Scientist: The target is the hydrogenase maturation factor HypA from Thermanaeromonas toyohensis: MHELSLMQSVINLVEEKAKAYGLVKVTKIKLVVGKMTMAFPEALEMAFSALSRGTVAQSAKLEIEQREVRLRCPNCELEFVPELPYFTCLRCGHVAYQFIQGRELYLEYFEGEGEG

The starting binder is this nanobody: QVQLVESGGGLVQAGGSLRLSCAASGRTLSTYNMGWFRQAPGKEREFVAAISSIDGDTYYADSVKGRFTISRDNAKNTVYLQMNSLKPEDTAVYYCAADESEILPLPSENLYDYWGQGTQVTVSS

Computed backbone of the complex, before any changes:
Amino acid sequence: MHELSLMQSVINLVEEKAKAYGLVKVTKIKLVVGKMTMAFPEALEMAFSALSRGTVAQSAKLEIEQREVRLRCPNCELEFVPELPYFTCLRCGHVAYQFIQGRELYLEYFEGEGEG
Amino acid sequence: QVQLVESGGGLVQAGGSLRLSCAASGRTLSTYNMGWFRQAPGKEREFVAAISSIDGDTYYADSVKGRFTISRDNAKNTVYLQMNSLKPEDTAVYYCAADESEILPLPSENLYDYWGQGTQVTVSS
């Protein structure tokens, strides 16, 4: 499942860095996810609940910022939010391929506590 | 392991341009998330730009958006930072960084494992 694989990568990174920094508990994880990744927040949260058990991130708050798809028309250069699944320019009808946003996939930060 | 060497820094007048290079050896850059960070004297290191290993998407700090462009040339195993419309506030040591994670760790410098030695950029008024 796409969201399980993504969340495993997040948990792996967080575990590795938490260990390196001496954190005993991760309290917050912030992801930024564009809609074109097809990684849905509800499924990411379910994957997190399952995969974080027994890890330093077990009780962390998962915060997901989902970003809307924005395109630029190659014909008239209009920047627009498409009516998915259609990628046609809202002004001129040309098919748009240039993403301004909506393909993001990154860990923005995580927070944790060291000893005590 | 991967070794990173920055080059292309120097003295430039405000409004000018510079292109920084980060040449990698030991491993191909295509498997790494790559970032540029900078540190002005007496300040903390700050994120400048990053390029994802997974999809090649690029990300920029607000202070440089529209002026700087990160790019990757896999044939030369090199990452570039094109800096246009330079300002005195851009004066800093610029560092190239690499991370092998399957998700981009942006803008957290502490999440990047490999660092170059840095190259000085000085923008005069």

How does it sit?

Colleague: It has no reliably predicted placement. All structures and binding outcomes here are computed, not measured. Numbering runs sequentially along each chain, not by an antibody scheme.

Scientist: What about mutating the binder, with glutamate in place of Asp57 and tryptophan in place of Asn110?

Colleague: Computed binding goes up sharply, and a defined complex appears. Glu57, in CDR2, forms a salt bridge with target Arg103. Trp110, in CDR3, lies against target Tyr21 and Phe110, its backbone hydrogen-bonding to Tyr21. Longer reach and a broad aromatic face may both help. This becomes the current lead.

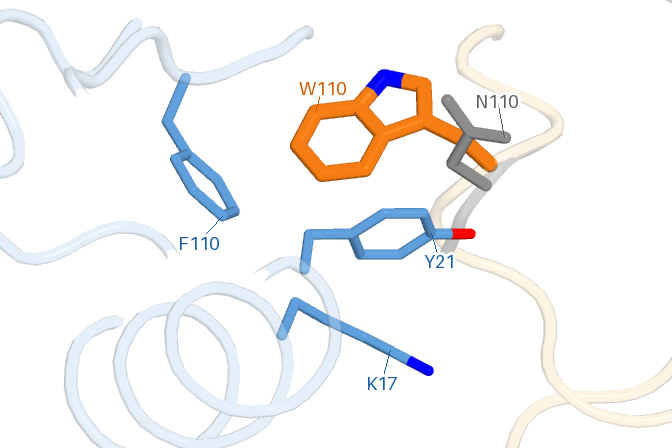
Tryptophan in place of Asn110 near target Lys17, Tyr21 and Phe110, with the old side chain gray, the new orange and target residues blue. These views use one predicted model apiece and draw its polar contacts as dashes; the description keeps to bonds found in a majority of the models.

Scientist: And isoleucine in place of both Leu104 and Leu106, in CDR3?

Colleague: Computed binding goes up, and both are kept. As before, each rests on target Tyr106 and hydrogen-bonds backbone to backbone with target Leu107. Binder Ile103 actually loses target Ser9 and Leu105, so contacts don't explain the gain. Beta-branched isoleucine may favor the extended shape that strand pairing needs.

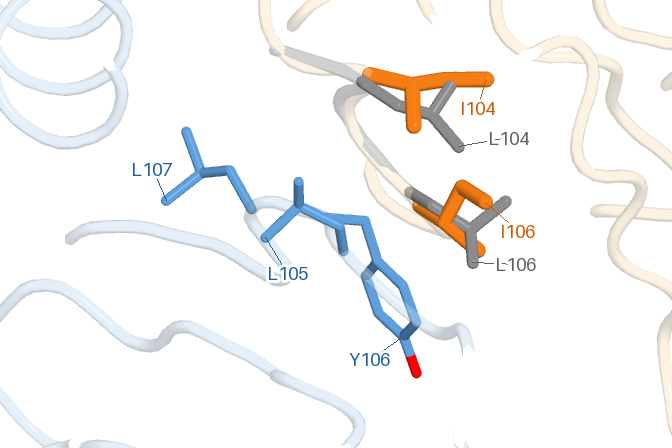
Isoleucine in place of Leu104 and Leu106, beside target Leu105, Tyr106 and Leu107.

Scientist: Glycine in place of Ile106, with asparagine in place of Trp110?

Colleague: Down goes computed binding, by a lot. Gly106 only grazes target Tyr106 and Leu107, losing the backbone pairing. Asn110 keeps the hydrogen bond to target Tyr21 but gives up the aromatic packing. Small gains by binder Ile103 and Pro107 apparently cannot compensate.

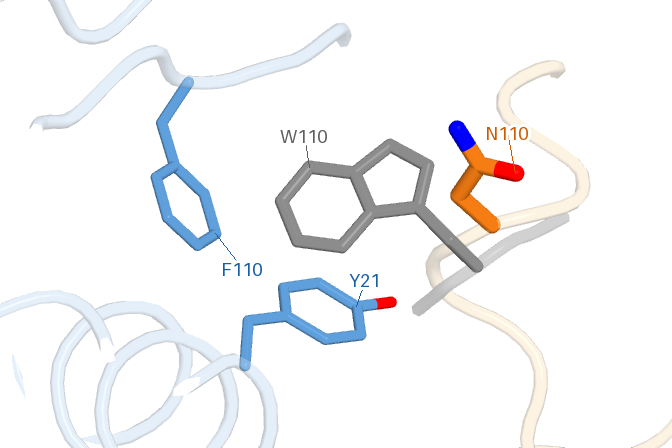
Asparagine in place of Trp110, near target Tyr21 and Phe110.

Scientist: How about threonine in place of Pro107 and tryptophan in place of Leu111?

Colleague: Computed binding drops steeply, and the placement becomes uncertain. In the current lead, Leu111 nestles against target Lys17 and Phe110, where tryptophan may be too bulky. Pro107 just brushes target Glu108 but could be shaping CDR3.

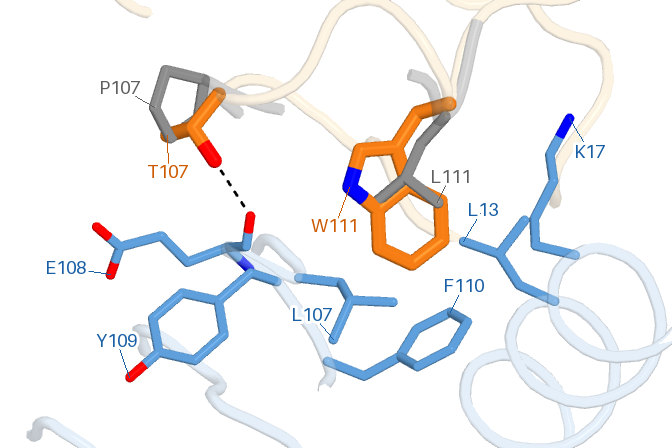
Tryptophan in place of Leu111 and threonine in place of Pro107, near target Lys17, Glu108 and Phe110.

Scientist: Tyrosine in place of Ser101, and lysine in place of Ile103?

Colleague: This mutant's computed binding falls far, with no dependable pose. Ser101 touches target Leu13, while Ile103 sits among target Val10, Leu13 and Tyr106. A charge probably suits that greasy patch poorly, and tyrosine may crowd the helix.

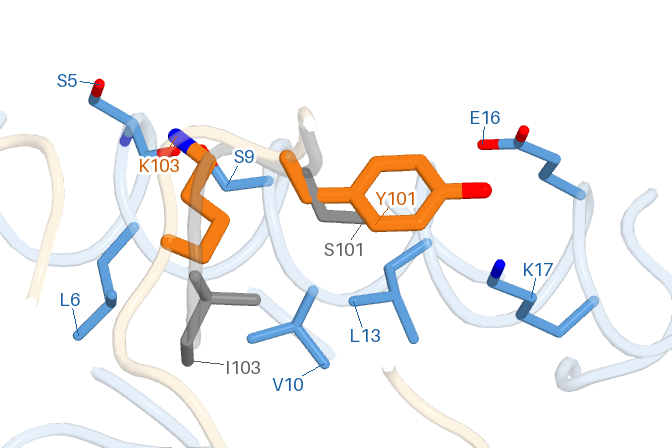
Lysine in place of Ile103 and tyrosine in place of Ser101, overlaid on the earlier pose near target Ser9, Val10 and Leu13.

Scientist: What happens with tyrosine in place of Asp99 and leucine in place of Ile106?

Colleague: Computed binding goes down heavily, leaving the complex unresolved. Tyrosine cannot make Asp99's salt bridge to target Lys17. Leu106 paired with the target strand earlier, so I suspect the tyrosine more, though neither is tested alone.

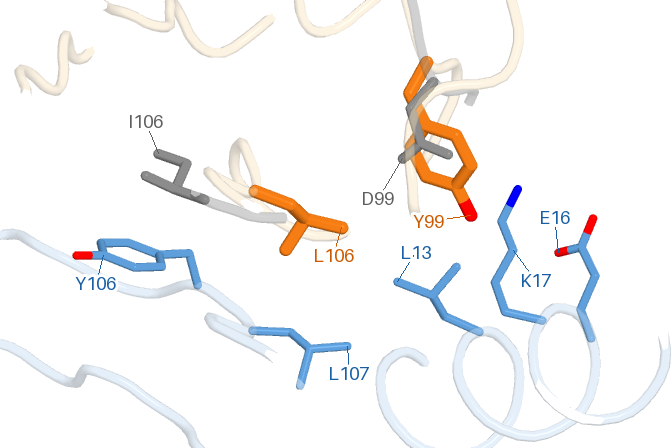
Leucine in place of Ile106 and tyrosine in place of Asp99, near target Lys17, Tyr106 and Leu107.

Scientist: And tyrosine in place of both Ile103 and Asp113?

Colleague: There is a large fall in computed binding, and no trustworthy pose. A ring may not fit Ile103's space by target Val10 and Leu13. Replacing Asp113 removes a like charge near target Glu16, but also a salt bridge to target Lys17.

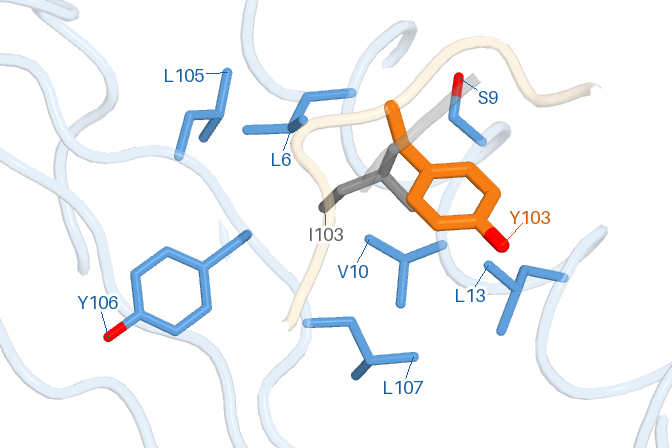
Tyrosine in place of Ile103, overlaid on the earlier pose near target Val10, Leu13 and Tyr106.

Scientist: Suppose tyrosine in place of Ile103 comes with arginine in place of Ser108?

Colleague: Again computed binding sinks a long way, and the placement is unclear. Besides the possible crowding at 103, Ser108 hydrogen-bonds to the backbone of target Glu108, a short link that arginine is unlikely to reproduce.

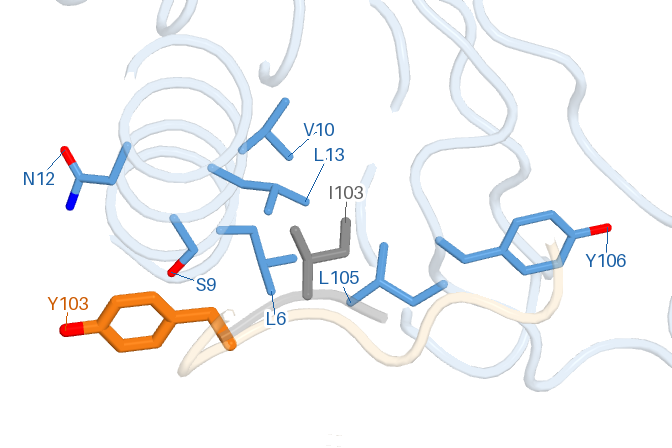
Tyrosine in place of Ile103, near target Val10, Leu13 and Tyr106.

Scientist: Glutamine in place of Ile104, plus phenylalanine in place of Leu111?

Colleague: Computed binding goes down markedly. Gln104 keeps the old contacts, and Phe111 adds target Leu13, Leu107 and Tyr109 to Lys17 and Phe110. However, binder Ser108 loses its hydrogen bond. Perhaps the ring shifts the loop, or glutamine supports the strand less well. More contact need not mean a better fit.

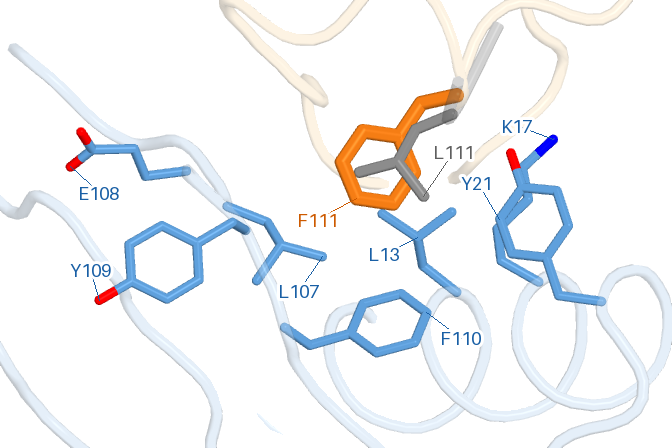
Phenylalanine in place of Leu111, among target Leu13, Lys17, Leu107, Tyr109 and Phe110.

Scientist: What of leucine in place of Ile104 and tyrosine in place of Asp113?

Colleague: They send computed binding far down, without a settled pose. Leu104 previously made the same strand contacts as isoleucine, so suspicion falls more on losing Asp113's bridge to target Lys17.

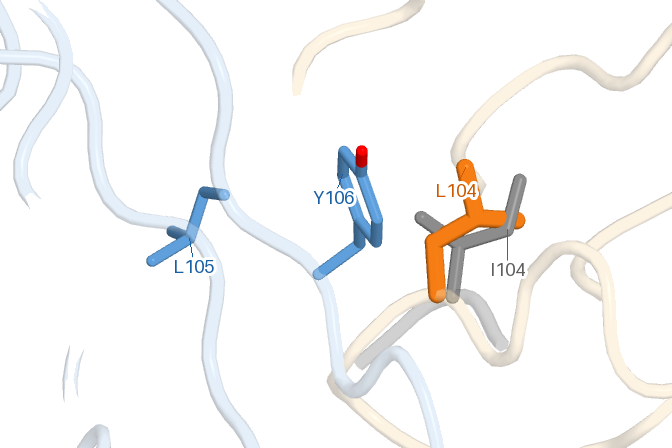
Leucine in place of Ile104, beside target Leu105 and Tyr106.

Scientist: Arginine in place of Glu102, and serine in place of Ile106?

Colleague: Computed binding plunges, and no clear arrangement emerges. Glu102 hydrogen-bonds to target Ser9, and arginine changes both its charge and reach. Serine offers little of Ile106's nonpolar surface to target Tyr106. Either could be responsible.

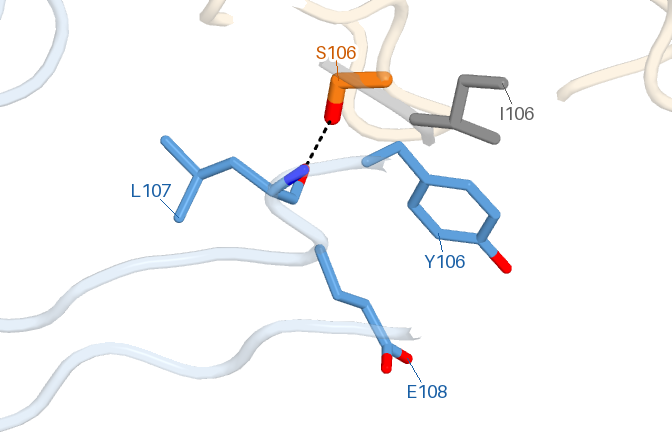
Serine in place of Ile106, near target Tyr106, Leu107 and Glu108.

Scientist: How does leucine in place of Ile106 fare with arginine in place of Leu111?

Colleague: Computed binding is down substantially, with the docking in doubt. Leucine is a mild change on the strand, but arginine would put a positive charge beside target Lys17, where Leu111 offers a hydrocarbon surface. That seems the likelier problem.

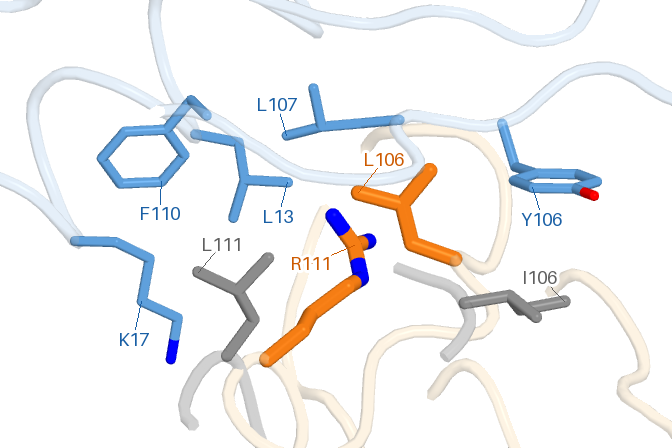
Arginine in place of Leu111 and leucine in place of Ile106, near target Lys17, Tyr106 and Phe110.

Scientist: Tyrosine in place of Asp99, with leucine in place of Pro105?

Colleague: The pair takes computed binding down sharply, and the pose is indeterminate. Asp99's bridge to target Lys17 is forfeited. Pro105 hardly meets target Leu107, but its rigidity may position the strand-pairing residues on either side.

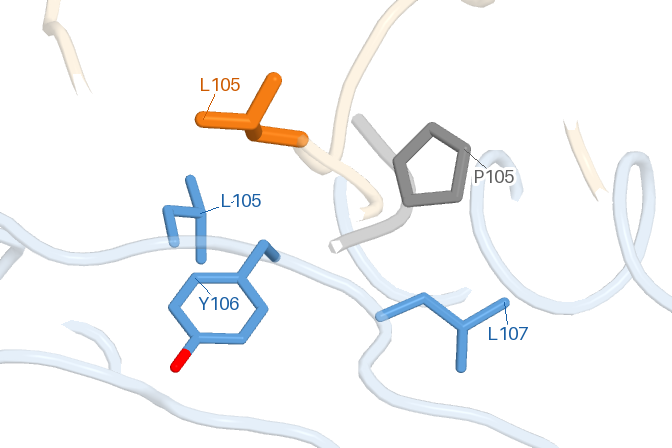
Leucine in place of Pro105, overlaid on the earlier pose near target Leu105, Tyr106 and Leu107.

Scientist: And asparagine in place of Asp99, with aspartate in place of Glu109?

Colleague: Computed binding goes up, making this the current lead. Asn99 gives up the salt bridge and only skims target Leu13 and Lys17. Position 109 has no lasting target contact before or after. Meanwhile binder Ile103 gains target Ser9 and Leu105, and binder Leu111 gains target Leu107. The loop may seat better, though neither mutation can be credited alone. That bridge looks dispensable, so tyrosine's trouble at 99 may be bulk.

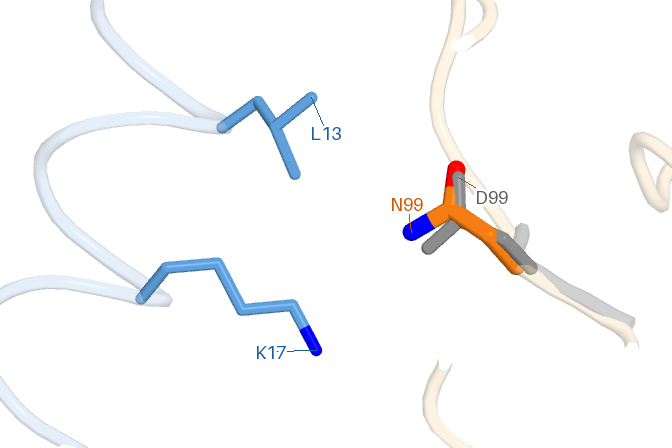
Asparagine in place of Asp99, near target Leu13 and Lys17.

Scientist: From there, tyrosine in place of Pro107 and valine in place of Trp110?

Colleague: Computed binding drops a great deal. Tyr107 now leans on target Tyr106 and Glu108. Val110 holds on to target Tyr21 but misses target Phe110, and binder Ser101 leaves target Leu13. The new packing apparently cannot replace tryptophan's span, proline's rigidity, or both.

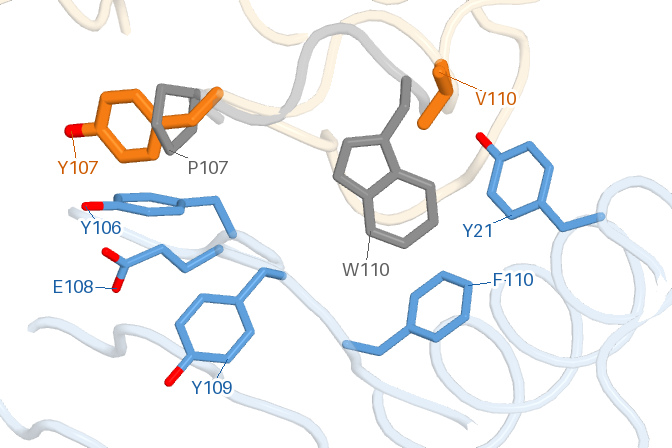
Valine in place of Trp110 and tyrosine in place of Pro107, near target Tyr21, Tyr106, Glu108 and Phe110.

Scientist: What about aspartate in place of Glu102 and glutamine in place of Leu111?

Colleague: Computed binding goes well down. Asp102 loses the hydrogen bond to target Ser9, probably being too short. Polar Gln111 touches target Lys17 and bonds to it through its backbone, but abandons target Leu107 and Phe110. Binder Ile103 also loses target Leu105.

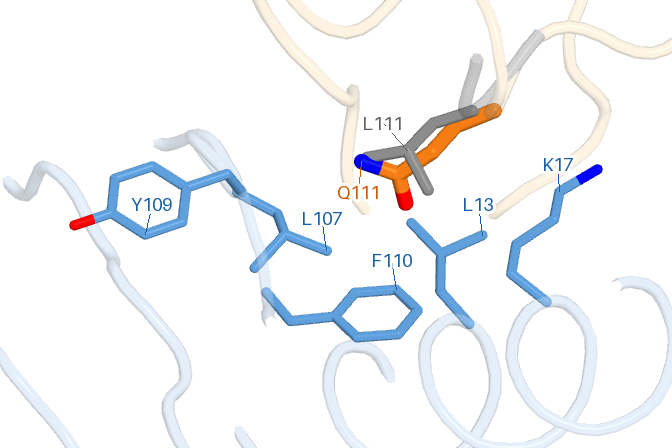
Glutamine in place of Leu111, near target Lys17, Leu107 and Phe110.

Scientist: Aspartate in place of Glu57, and valine in place of Ser108?

Colleague: A steep decline in computed binding follows, with no credible placement. Aspartate may not reach target Arg103 as Glu57 does, and valine lacks the hydroxyl that Ser108 offers the backbone of target Glu108.

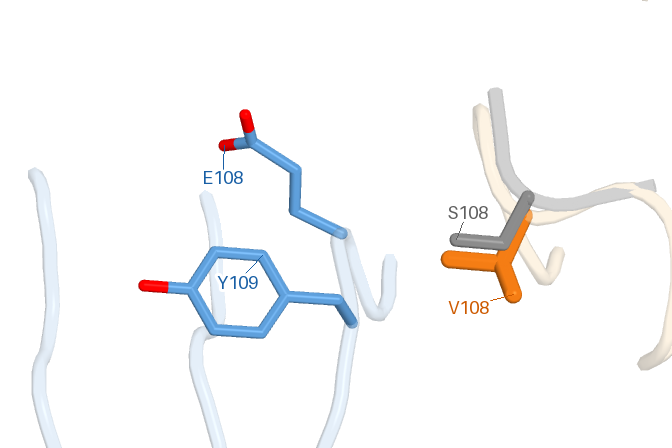
Valine in place of Ser108, near target Glu108 and Tyr109.

Scientist: And asparagine in place of both Ser108 and Leu111?

Colleague: Computed binding goes down greatly, and the pose is undefined. Asparagine can hydrogen-bond, but perhaps not with serine's geometry. At 111 it probably covers target Leu107 and Phe110 poorly.

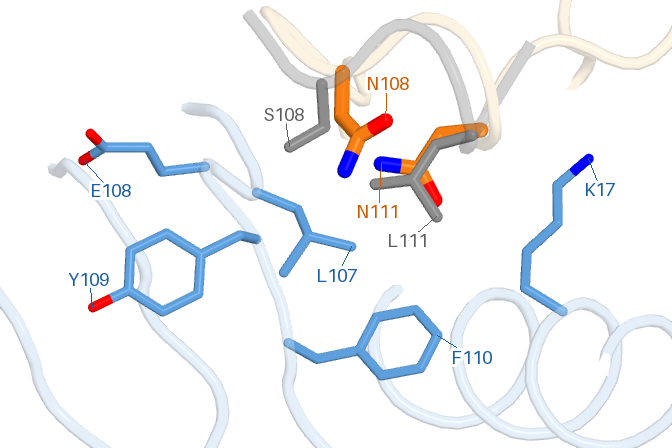
Asparagine in place of Leu111 and Ser108, near target Lys17, Leu107, Glu108 and Phe110.

Scientist: Which design comes out best overall?

Colleague: The one carrying Glu57, Asn99, Ile104, Ile106, Asp109 and Trp110, with a confidently modelled interface and computed binding far above the start: QVQLVESGGGLVQAGGSLRLSCAASGRTLSTYNMGWFRQAPGKEREFVAAISSIDGETYYADSVKGRFTISRDNAKNTVYLQMNSLKPEDTAVYYCAANESEIIPIPSDWLYDYWGQGTQVTVSS

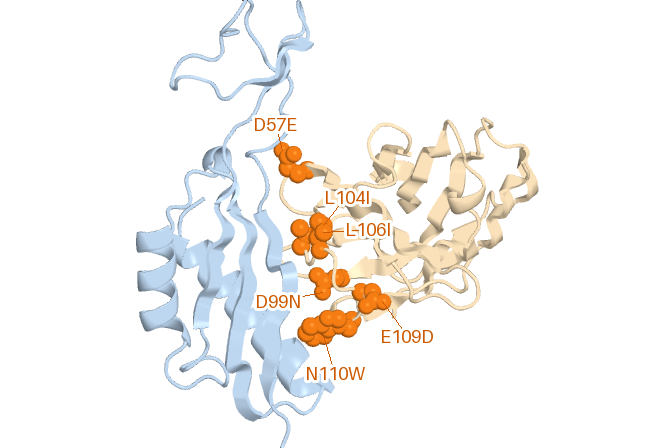
The final complex, target pale blue and binder pale orange, with side chains that differ from the start as orange spheres.

Scientist: So what does this target want from a binder?

Colleague: The predictions favor a CDR3 that pairs with the target strand at Leu107 and covers the neighboring helix. On the binder, that means isoleucines at 104 and 106 against target Tyr106, compact hydrophobic Ile103 and Leu111 between helix and strand, and broad Trp110 across target Tyr21 and Phe110.

Around these, they favor binder Glu102 reaching target Ser9, small Ser108 bonding to the backbone of target Glu108, and Asp113 pairing with target Lys17. In CDR2, Glu57 meets target Arg103, while Tyr59 lies against target Glu104 and Tyr106.

They disfavor rings or polar side chains at binder 103 and 111, small residues at 106 and 110, bulk at 99 and 101, shorter acids at 57 and 102, and replacing the prolines at 105 and 107. Because the mutations come in pairs, each single-position preference remains an inference.